The target is an SP-RING-type domain-containing protein from Psathyrellaceae: MIQDIASALADNVDEEAAREPIESLDSVMRELIDLSTEMISHKEVIDDIRQKLVQGQKIDNALDRYMSGVEAKKEEYQKKTTRQKYAKSDAYIEFRSSIWNAQKPGQPMPPLTTFIEKEDGDDSDDDDLEIGGQTQDFKCPITLTILIDPLTSRLCGHSYDAAAIRSMLGRGSKACPAAGCKKMIAISDCLPNEDLAKKAKNHKRRLERQEEEAHSDVDEVIE

The starting design is a 63-residue minibinder: MSEAEEEFIEELESAAVAAKKRLLSSAESGDEGDLRRSVSEARRQYERAHAEALSDYLRAQLS

Structure prediction before any mutation:
Amino acid sequence: MIQDIASALADNVDEEAAREPIESLDSVMRELIDLSTEMISHKEVIDDIRQKLVQGQKIDNALDRYMSGVEAKKEEYQKKTTRQKYAKSDAYIEFRSSIWNAQKPGQPMPPLTTFIEKEDGDDSDDDDLEIGGQTQDFKCPITLTILIDPLTSRLCGHSYDAAAIRSMLGRGSKACPAAGCKKMIAISDCLPNEDLAKKAKNHKRRLERQEEEAHSDVDEVIE
Amino acid sequence: MSEAEEEFIEELESAAVAAKKRLLSSAESGDEGDLRRSVSEARRQYERAHAEALSDYLRAQLS
Repeated sequence: MIQDIASALADNVDEEAAREPIESLDSVMRELIDLSTEMISHKEVIDDIRQKLVQGQKIDNALDRYMSGVEAKKEEYQKKTTRQKYAKSDAYIEFRSSIWNAQKPGQPMPPLTTFIEKEDGDDSDDDDLEIGGQTQDFKCPITLTILIDPLTSRLCGHSYDAAAIRSMLGRGSKACPAAGCKKMIAISDCLPNEDLAKKAKNHKRRLERQEEEAHSDVDEVIE
Repeated sequence: MSEAEEEFIEELESAAVAAKKRLLSSAESGDEGDLRRSVSEARRQYERAHAEALSDYLRAQLS
């Protein structure tokens, strides 16, 4: 839903490569999340009413129930801190991680809380937020190319192109090909990962856009 | 579930889709100033459509 908008915003930031526009777009991203949350809240209230009607409950004041439900959702959202609103939002995570990976490939992203100031009500044990340290180059360790049809090992968490890992493992078990991993895996331990496939495809599209714009630096080569 | 309630839901969903489409087009253009204005306009459009959907629903209940 709004994750497509987050991806488009991140792609445009990569073209400008400036920090100040990034923080300005962060503000816009937060406004987008607020609007999307409002729309989702309205739909959630409607869906709750529908479910009760299907269950045979009588609702004589559907409009009053709707308006009361919407107001309750609004109050719940307005009580949240900035971190509670945005740090767990898939759209915000996509926005920040996409920019980070494009500007600093191979470097672990810091925790999302780095981008969002702490407020009263934020728990110091708010460890359910993403902690940085993930390498997001999206490359298969076998082919050294961007993942297209990834399988992810349930034993060690590493991912590979389906064709490459099937060819390597064949009928047996072998050590995971990821650098430094010694976990013995078989093809039956490797499961499709559609979420990673989508992220890798978006990463490839972003790199292709960057490559097209970097073409204007050809004058440097002429010397 | 009543026809009026179904129409109300459909109007809200249509308004949300229209707002999202406007925002995506603005984001792809890359103009930061236009994008912020587009977010404000999308919110106003959604709020107007929400109010109209409620009004339509109320009129259907009075008939």

The binder lays two helices across a mostly helical site. The site offers hydrophobic side chains, including Leu9, Leu32, Met39, Ile46 and Leu63, among polar and charged ones such as Glu31, Glu38, His42 and Arg50. All structures and binding changes here are computed, not measured. Each round alters the template, the best binder so far.

## Round 1: position 13

Tryptophan goes in place of the binder's Glu13, a first-helix residue that grazes the target's Lys43. On a quick pass, this seems to hurt predicted binding badly. No reliable complex emerges. A bulky, uncharged ring may suit the lysine's surroundings poorly.

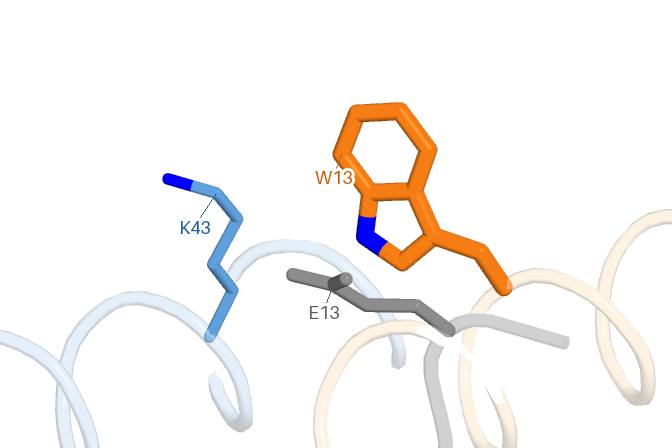
Tryptophan in place of Glu13 near Lys43, with the old side chain gray, the new one orange and target residues blue. The close-ups each come from a single predicted structure, whose polar contacts are dashed; the text counts only contacts that most of the models share.

## Round 2: position 46

Phenylalanine replaces Tyr46, which, from the second helix, lies against the target's Met39 and His42 and hydrogen-bonds to that histidine. The resulting binder is predicted to grip less firmly than the template. Its placement is uncertain. Only the hydroxyl is gone, which suggests the hydrogen bond matters.

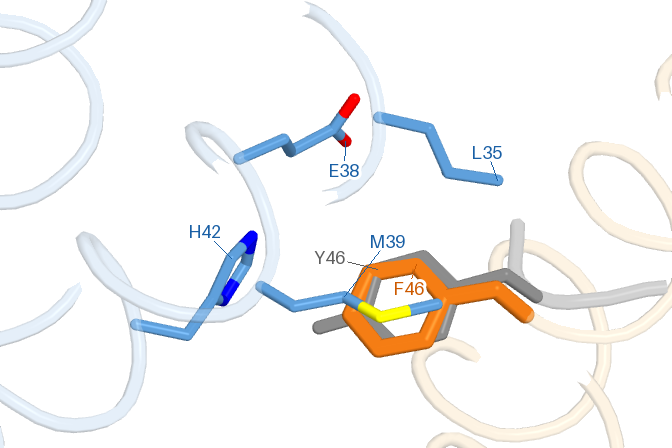
Phenylalanine in place of Tyr46, with the target's Leu35, Glu38, Met39 and His42.

## Round 3: position 46

Valine now goes in place of Tyr46, the partner of the target's Met39 and His42. Estimated affinity is lower than the template's. Valine keeps Met39 but loses His42, probably being too short and unable to donate a side-chain hydrogen bond. Elsewhere, the binder's Lys20 trades the target's Met1 for a salt bridge with Asp4.

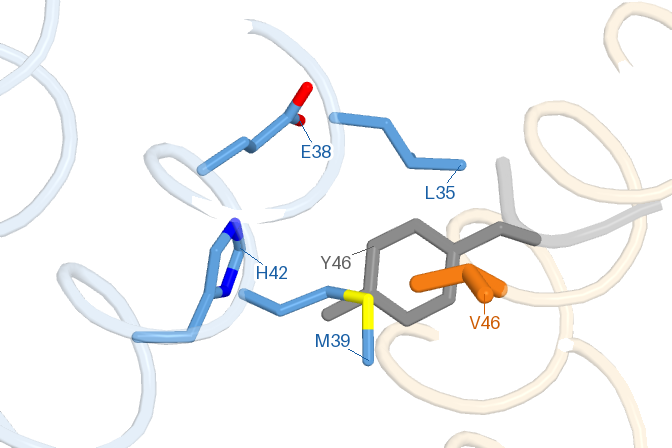
Valine in place of Tyr46, with the target's Leu35, Glu38, Met39 and His42.

## Round 4: position 57

Phenylalanine replaces Tyr57, which rests on the target's Leu63 from late in the second helix. Carrying it, the binder is essentially unchanged in predicted binding. The new ring makes no lasting contact, so the old one probably contributes little at this stage. The template stays.

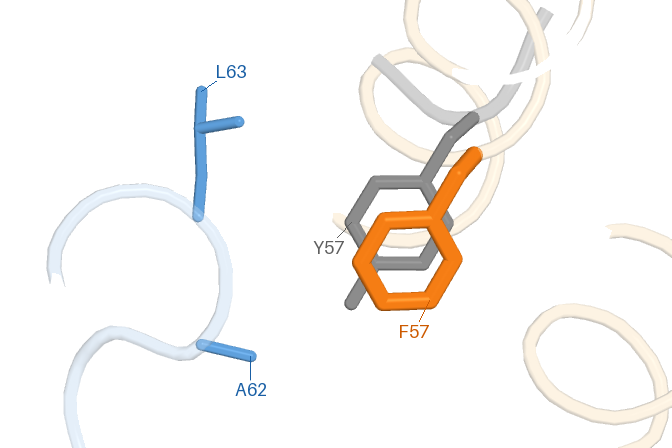
Phenylalanine in place of Tyr57, with the target's Ala62 and Leu63.

## Round 5: position 6

Glycine goes in place of Glu6, a first-helix residue with no stable target contact. The variant seems, by computation, to bind about as strongly as the template, which is retained. Glycine makes no contact either. The binder's Leu12 gains the target's Ile46 while its Met1 leaves Arg50, changes that may offset each other.

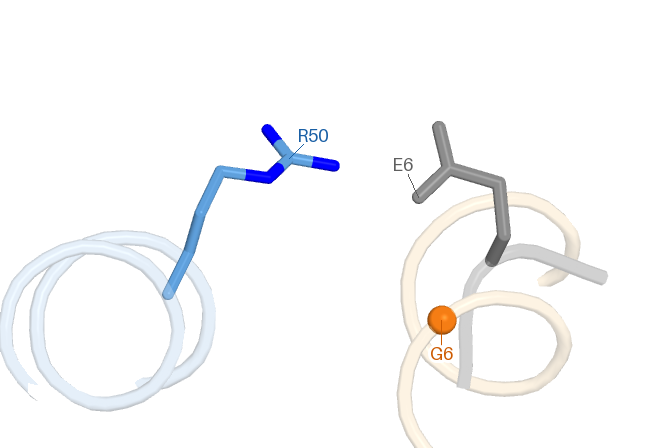
Glycine in place of Glu6, with the target's Arg50.

## Round 6: position 35

Methionine replaces Leu35, which sits on the second helix against the target's Leu9 and Val28. A first look at the prediction suggests this helps binding, and the variant becomes the template. Methionine keeps both partners, and the binder's Leu12 picks up the target's Ile46. A flexible chain may settle better into this hydrophobic patch.

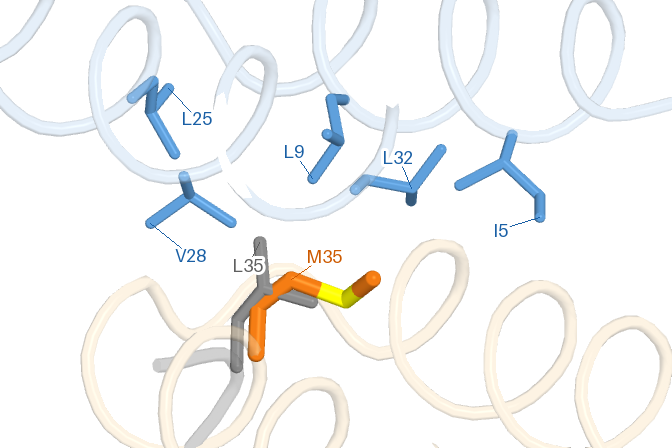
Methionine in place of Leu35, with the target's Ile5, Leu9, Leu25, Val28 and Leu32.

## Round 7: positions 16 and 19

Isoleucine replaces Ala16, which touches the target's Met39, and arginine replaces Ala19, which has no steady partner. This first-helix pair yields a binder expected to grip more firmly than the template, so both carry forward.

Ile16 reaches the target's Lys43 as well as Met39, while Arg19 remains unengaged. Other contacts rearrange: the binder's Met35 loses Val28, and its Glu13 approaches the target's Asp47. Fuller packing by isoleucine is plausible, but neither substitution is tested alone.

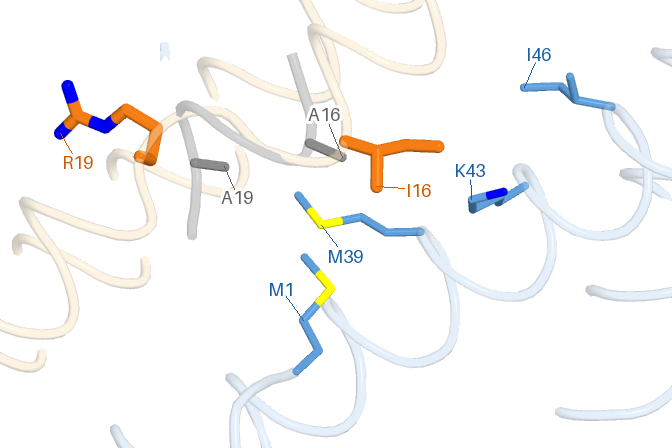
Isoleucine and arginine in place of Ala16 and Ala19, with the old binder laid onto the new pose and the target's Met1, Met39, Lys43 and Ile46.

## Round 8: position 46

Methionine goes in place of Tyr46, which still contacts the target's Met39 and hydrogen-bonds to His42. Estimated affinity falls far below the template's. Methionine touches Glu38 and Met39 but not His42, and the binder's Ile16 loses the target's Lys43. All three replacements lack tyrosine's hydroxyl, again pointing to the histidine bond.

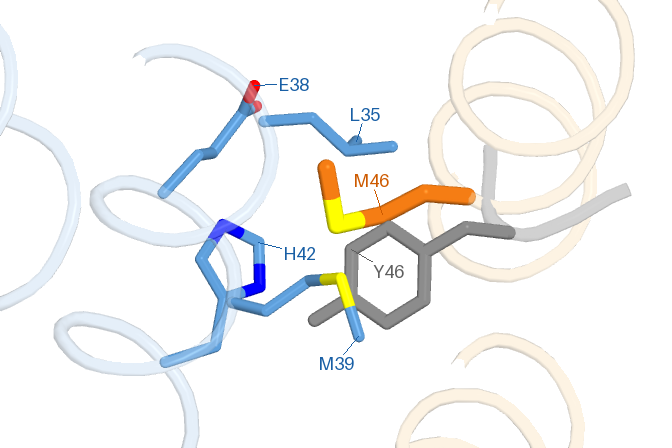
Methionine in place of Tyr46, with the target's Leu35, Glu38, Met39 and His42.

## Round 9: position 13

Leucine replaces Glu13, which now forms a salt bridge with the target's Arg50 but lies near the like-charged Asp47. With leucine, the binder is severely impaired in predicted binding. The model cannot place it confidently. Like tryptophan, leucine probably offers this charged patch too little to make up for the lost carboxylate.

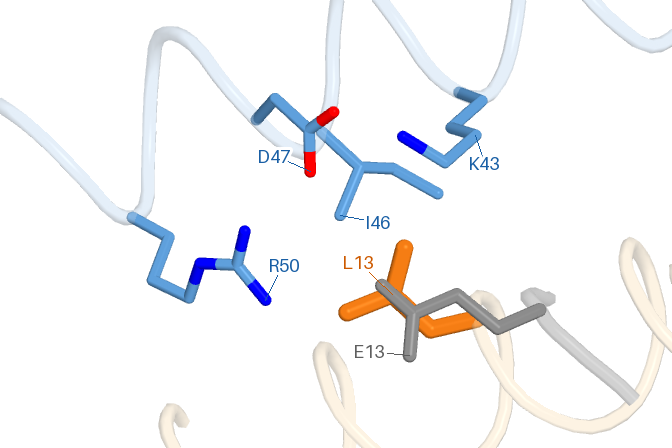
Leucine in place of Glu13, with the target's Lys43, Ile46, Asp47 and Arg50.

## Round 10: position 13

Aspartate goes in place of Glu13, the neighbour of the target's Arg50 and Asp47. This variant appears in the model to bind much more strongly, and becomes the template.

Asp13 lies against the target's Lys43 and forms a salt bridge with it. The shorter chain probably keeps a useful charge while avoiding Asp47. The binder's Glu5 and Glu6 also settle against the target's Arg50, and Glu5 against Ile46, although the binder's Met1 and Leu12 give up some packing.

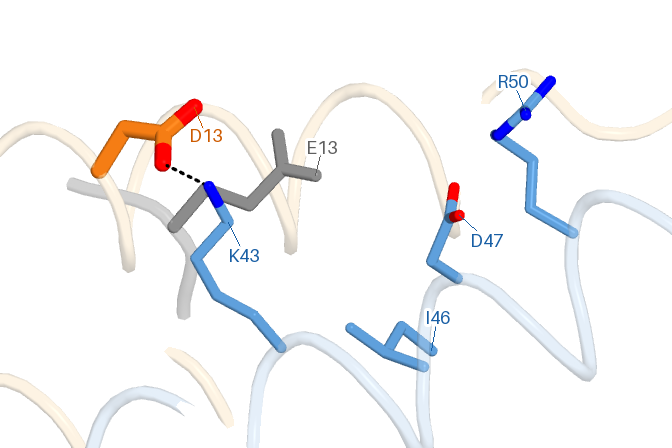
Aspartate in place of Glu13, with the target's Lys43, Ile46, Asp47 and Arg50.

## Round 11: position 42

Asparagine replaces Ala42, a second-helix residue that only brushes the target's Leu35. At first pass, this seems very harmful to predicted binding. Asparagine also only brushes Leu35, but the binder shifts and its Glu5 leaves the target's Ile46, Arg50 and Leu53. A larger polar group may fit poorly here, though the local contact explains little.

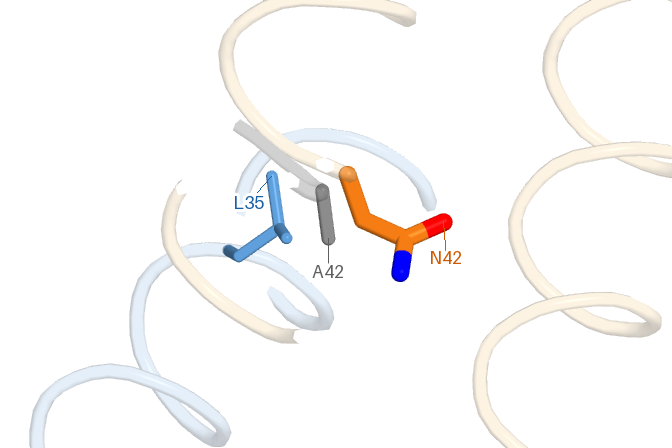
Asparagine in place of Ala42, with the target's Leu35.

## Round 12: positions 39 and 50

On the second helix, lysine replaces Val39, which touches the target's Glu31. Tyrosine replaces His50, which meets the target's His42 and hydrogen-bonds to Tyr66. The resulting binder is predicted to grip far less firmly than the template. No dependable arrangement is found. Burying a charge or disrupting the hydrogen bond could be responsible, and the two cannot be separated.

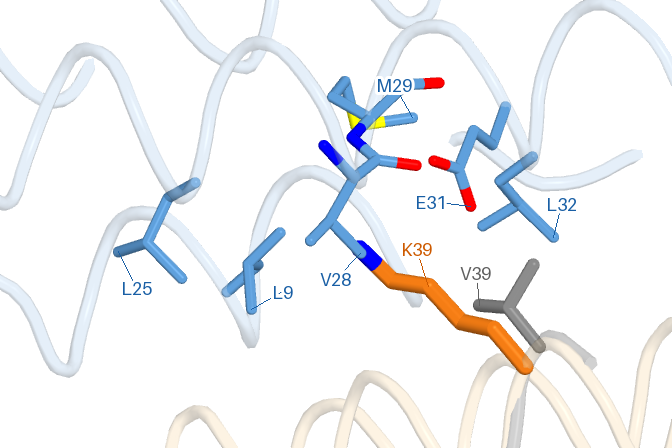
Lysine in place of Val39, with the variant laid onto the earlier design's pose and the target's Leu9, Leu25, Val28, Met29, Glu31 and Leu32.

## Round 13: position 20

Alanine goes in place of Lys20, the first-helix residue that forms a salt bridge with the target's Asp4. Estimated affinity is much lower than the template's. The binder's position becomes uncertain, suggesting that the charge pair helps anchor it.

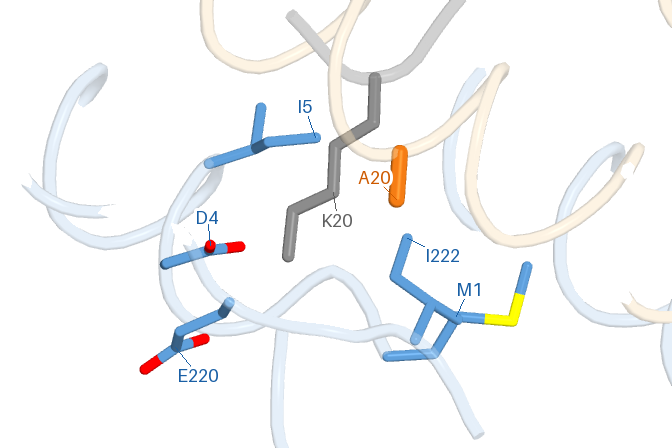
Alanine in place of Lys20, with the variant laid onto the earlier design's pose and the target's Met1, Asp4, Ile5, Glu220 and Ile222.

## Round 14: position 23

Tyrosine replaces Leu23, which nestles against the target's Ile5 and Leu32 from the first helix. Carrying it, the binder is greatly weakened in computed binding. There is no trustworthy complex to inspect, but a rigid, polar-tipped ring may be too large for this hydrophobic space.

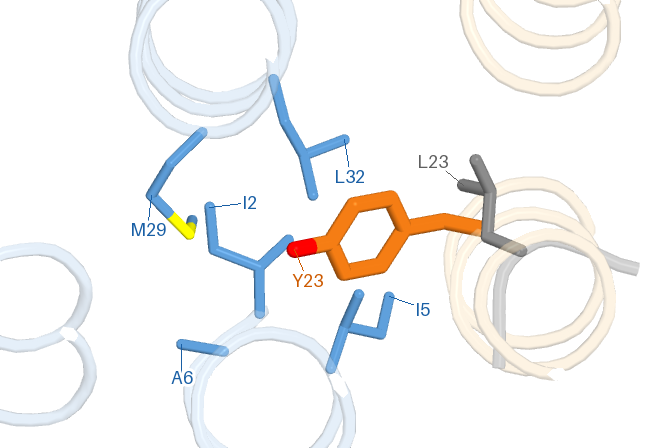
Tyrosine in place of Leu23, with the variant laid onto the earlier design's pose and the target's Ile2, Ile5, Ala6, Met29 and Leu32.

## Round 15: position 27

Leucine goes in place of Ala27, which lies on the target's Ala8 and Leu9 and hydrogen-bonds through the backbone to Asn12. The variant seems, in the model, to bind far less strongly than the template. Leucine touches the target's Ile5 instead, and the binder's Glu5, Glu6 and Ile9 lose contacts at the helix's other end. The extra bulk probably prevents a close approach.

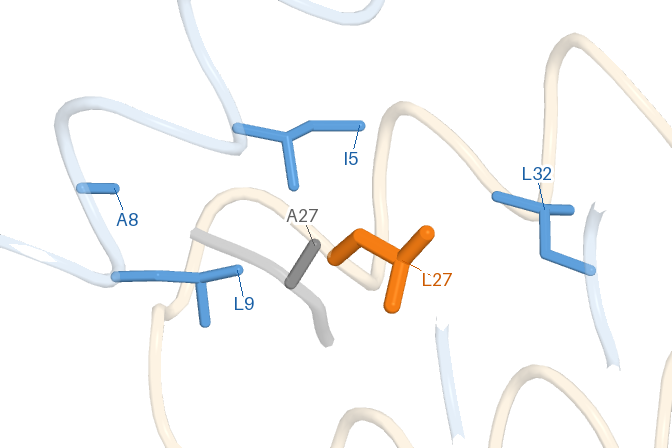
Leucine in place of Ala27, with the target's Ile5, Ala8, Leu9 and Leu32.

## Round 16: position 9

Arginine replaces Ile9, a first-helix residue pressed against the target's Ile46, Asp47 and Arg50. A quick pass predicts a large loss of binding. The model finds no convincing placement. Despite the nearby Asp47, arginine may sacrifice hydrophobic packing and repel Arg50.

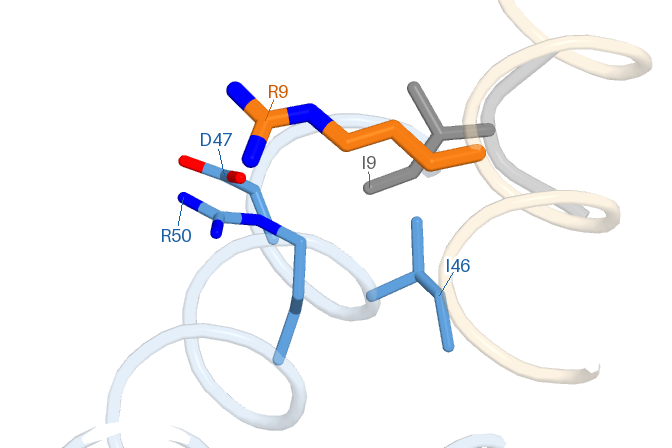
Arginine in place of Ile9, with the target's Ile46, Asp47 and Arg50.

## The resulting design

The best design is the round 10 template, carrying Asp13, Ile16, Arg19 and Met35. Its modelled interface is confident, and it is predicted to bind far better than the start.

Its sequence is: MSEAEEEFIEELDSAIVARKKRLLSSAESGDEGDMRRSVSEARRQYERAHAEALSDYLRAQLS

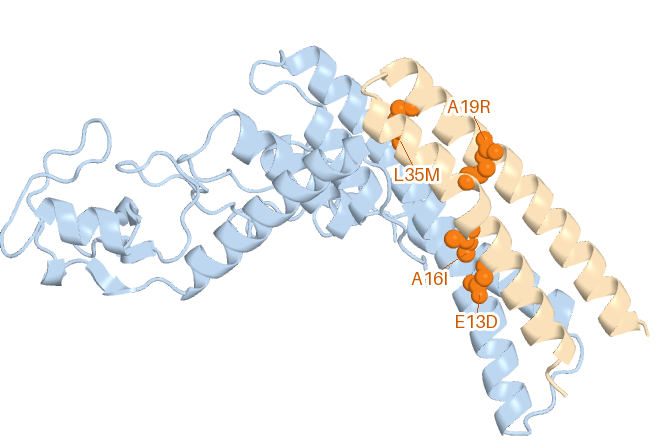
The whole final complex, with the target pale blue, the binder pale orange and side chains that differ from the start as orange spheres.

## What this target wants

The predictions favor well-fitted hydrophobic side chains on the binder: Ile9 against the target's Ile46, Leu23 against Ile5 and Leu32, and Met35 against Leu9. Ile16 over the target's Met39 is supported only together with Arg19. Binder positions 27 and 42 fare better as alanine than with the larger residues tried.

They also favor precisely placed polar groups: a short acid at 13 for the target's Lys43, lysine at 20 for Asp4, and tyrosine at 46 for His42. The binder's Arg36 and Arg43 pair with the target's Glu31 and Glu38 throughout, but are untested. Positions 6 and 57 appear tolerant, at least in the starting design.

The predictions argue against hydrophobic residues at 13, arginine at 9, added bulk at 23, 27 or 42, removal of Lys20 or the Tyr46 hydroxyl, and the combination of Lys39 with Tyr50.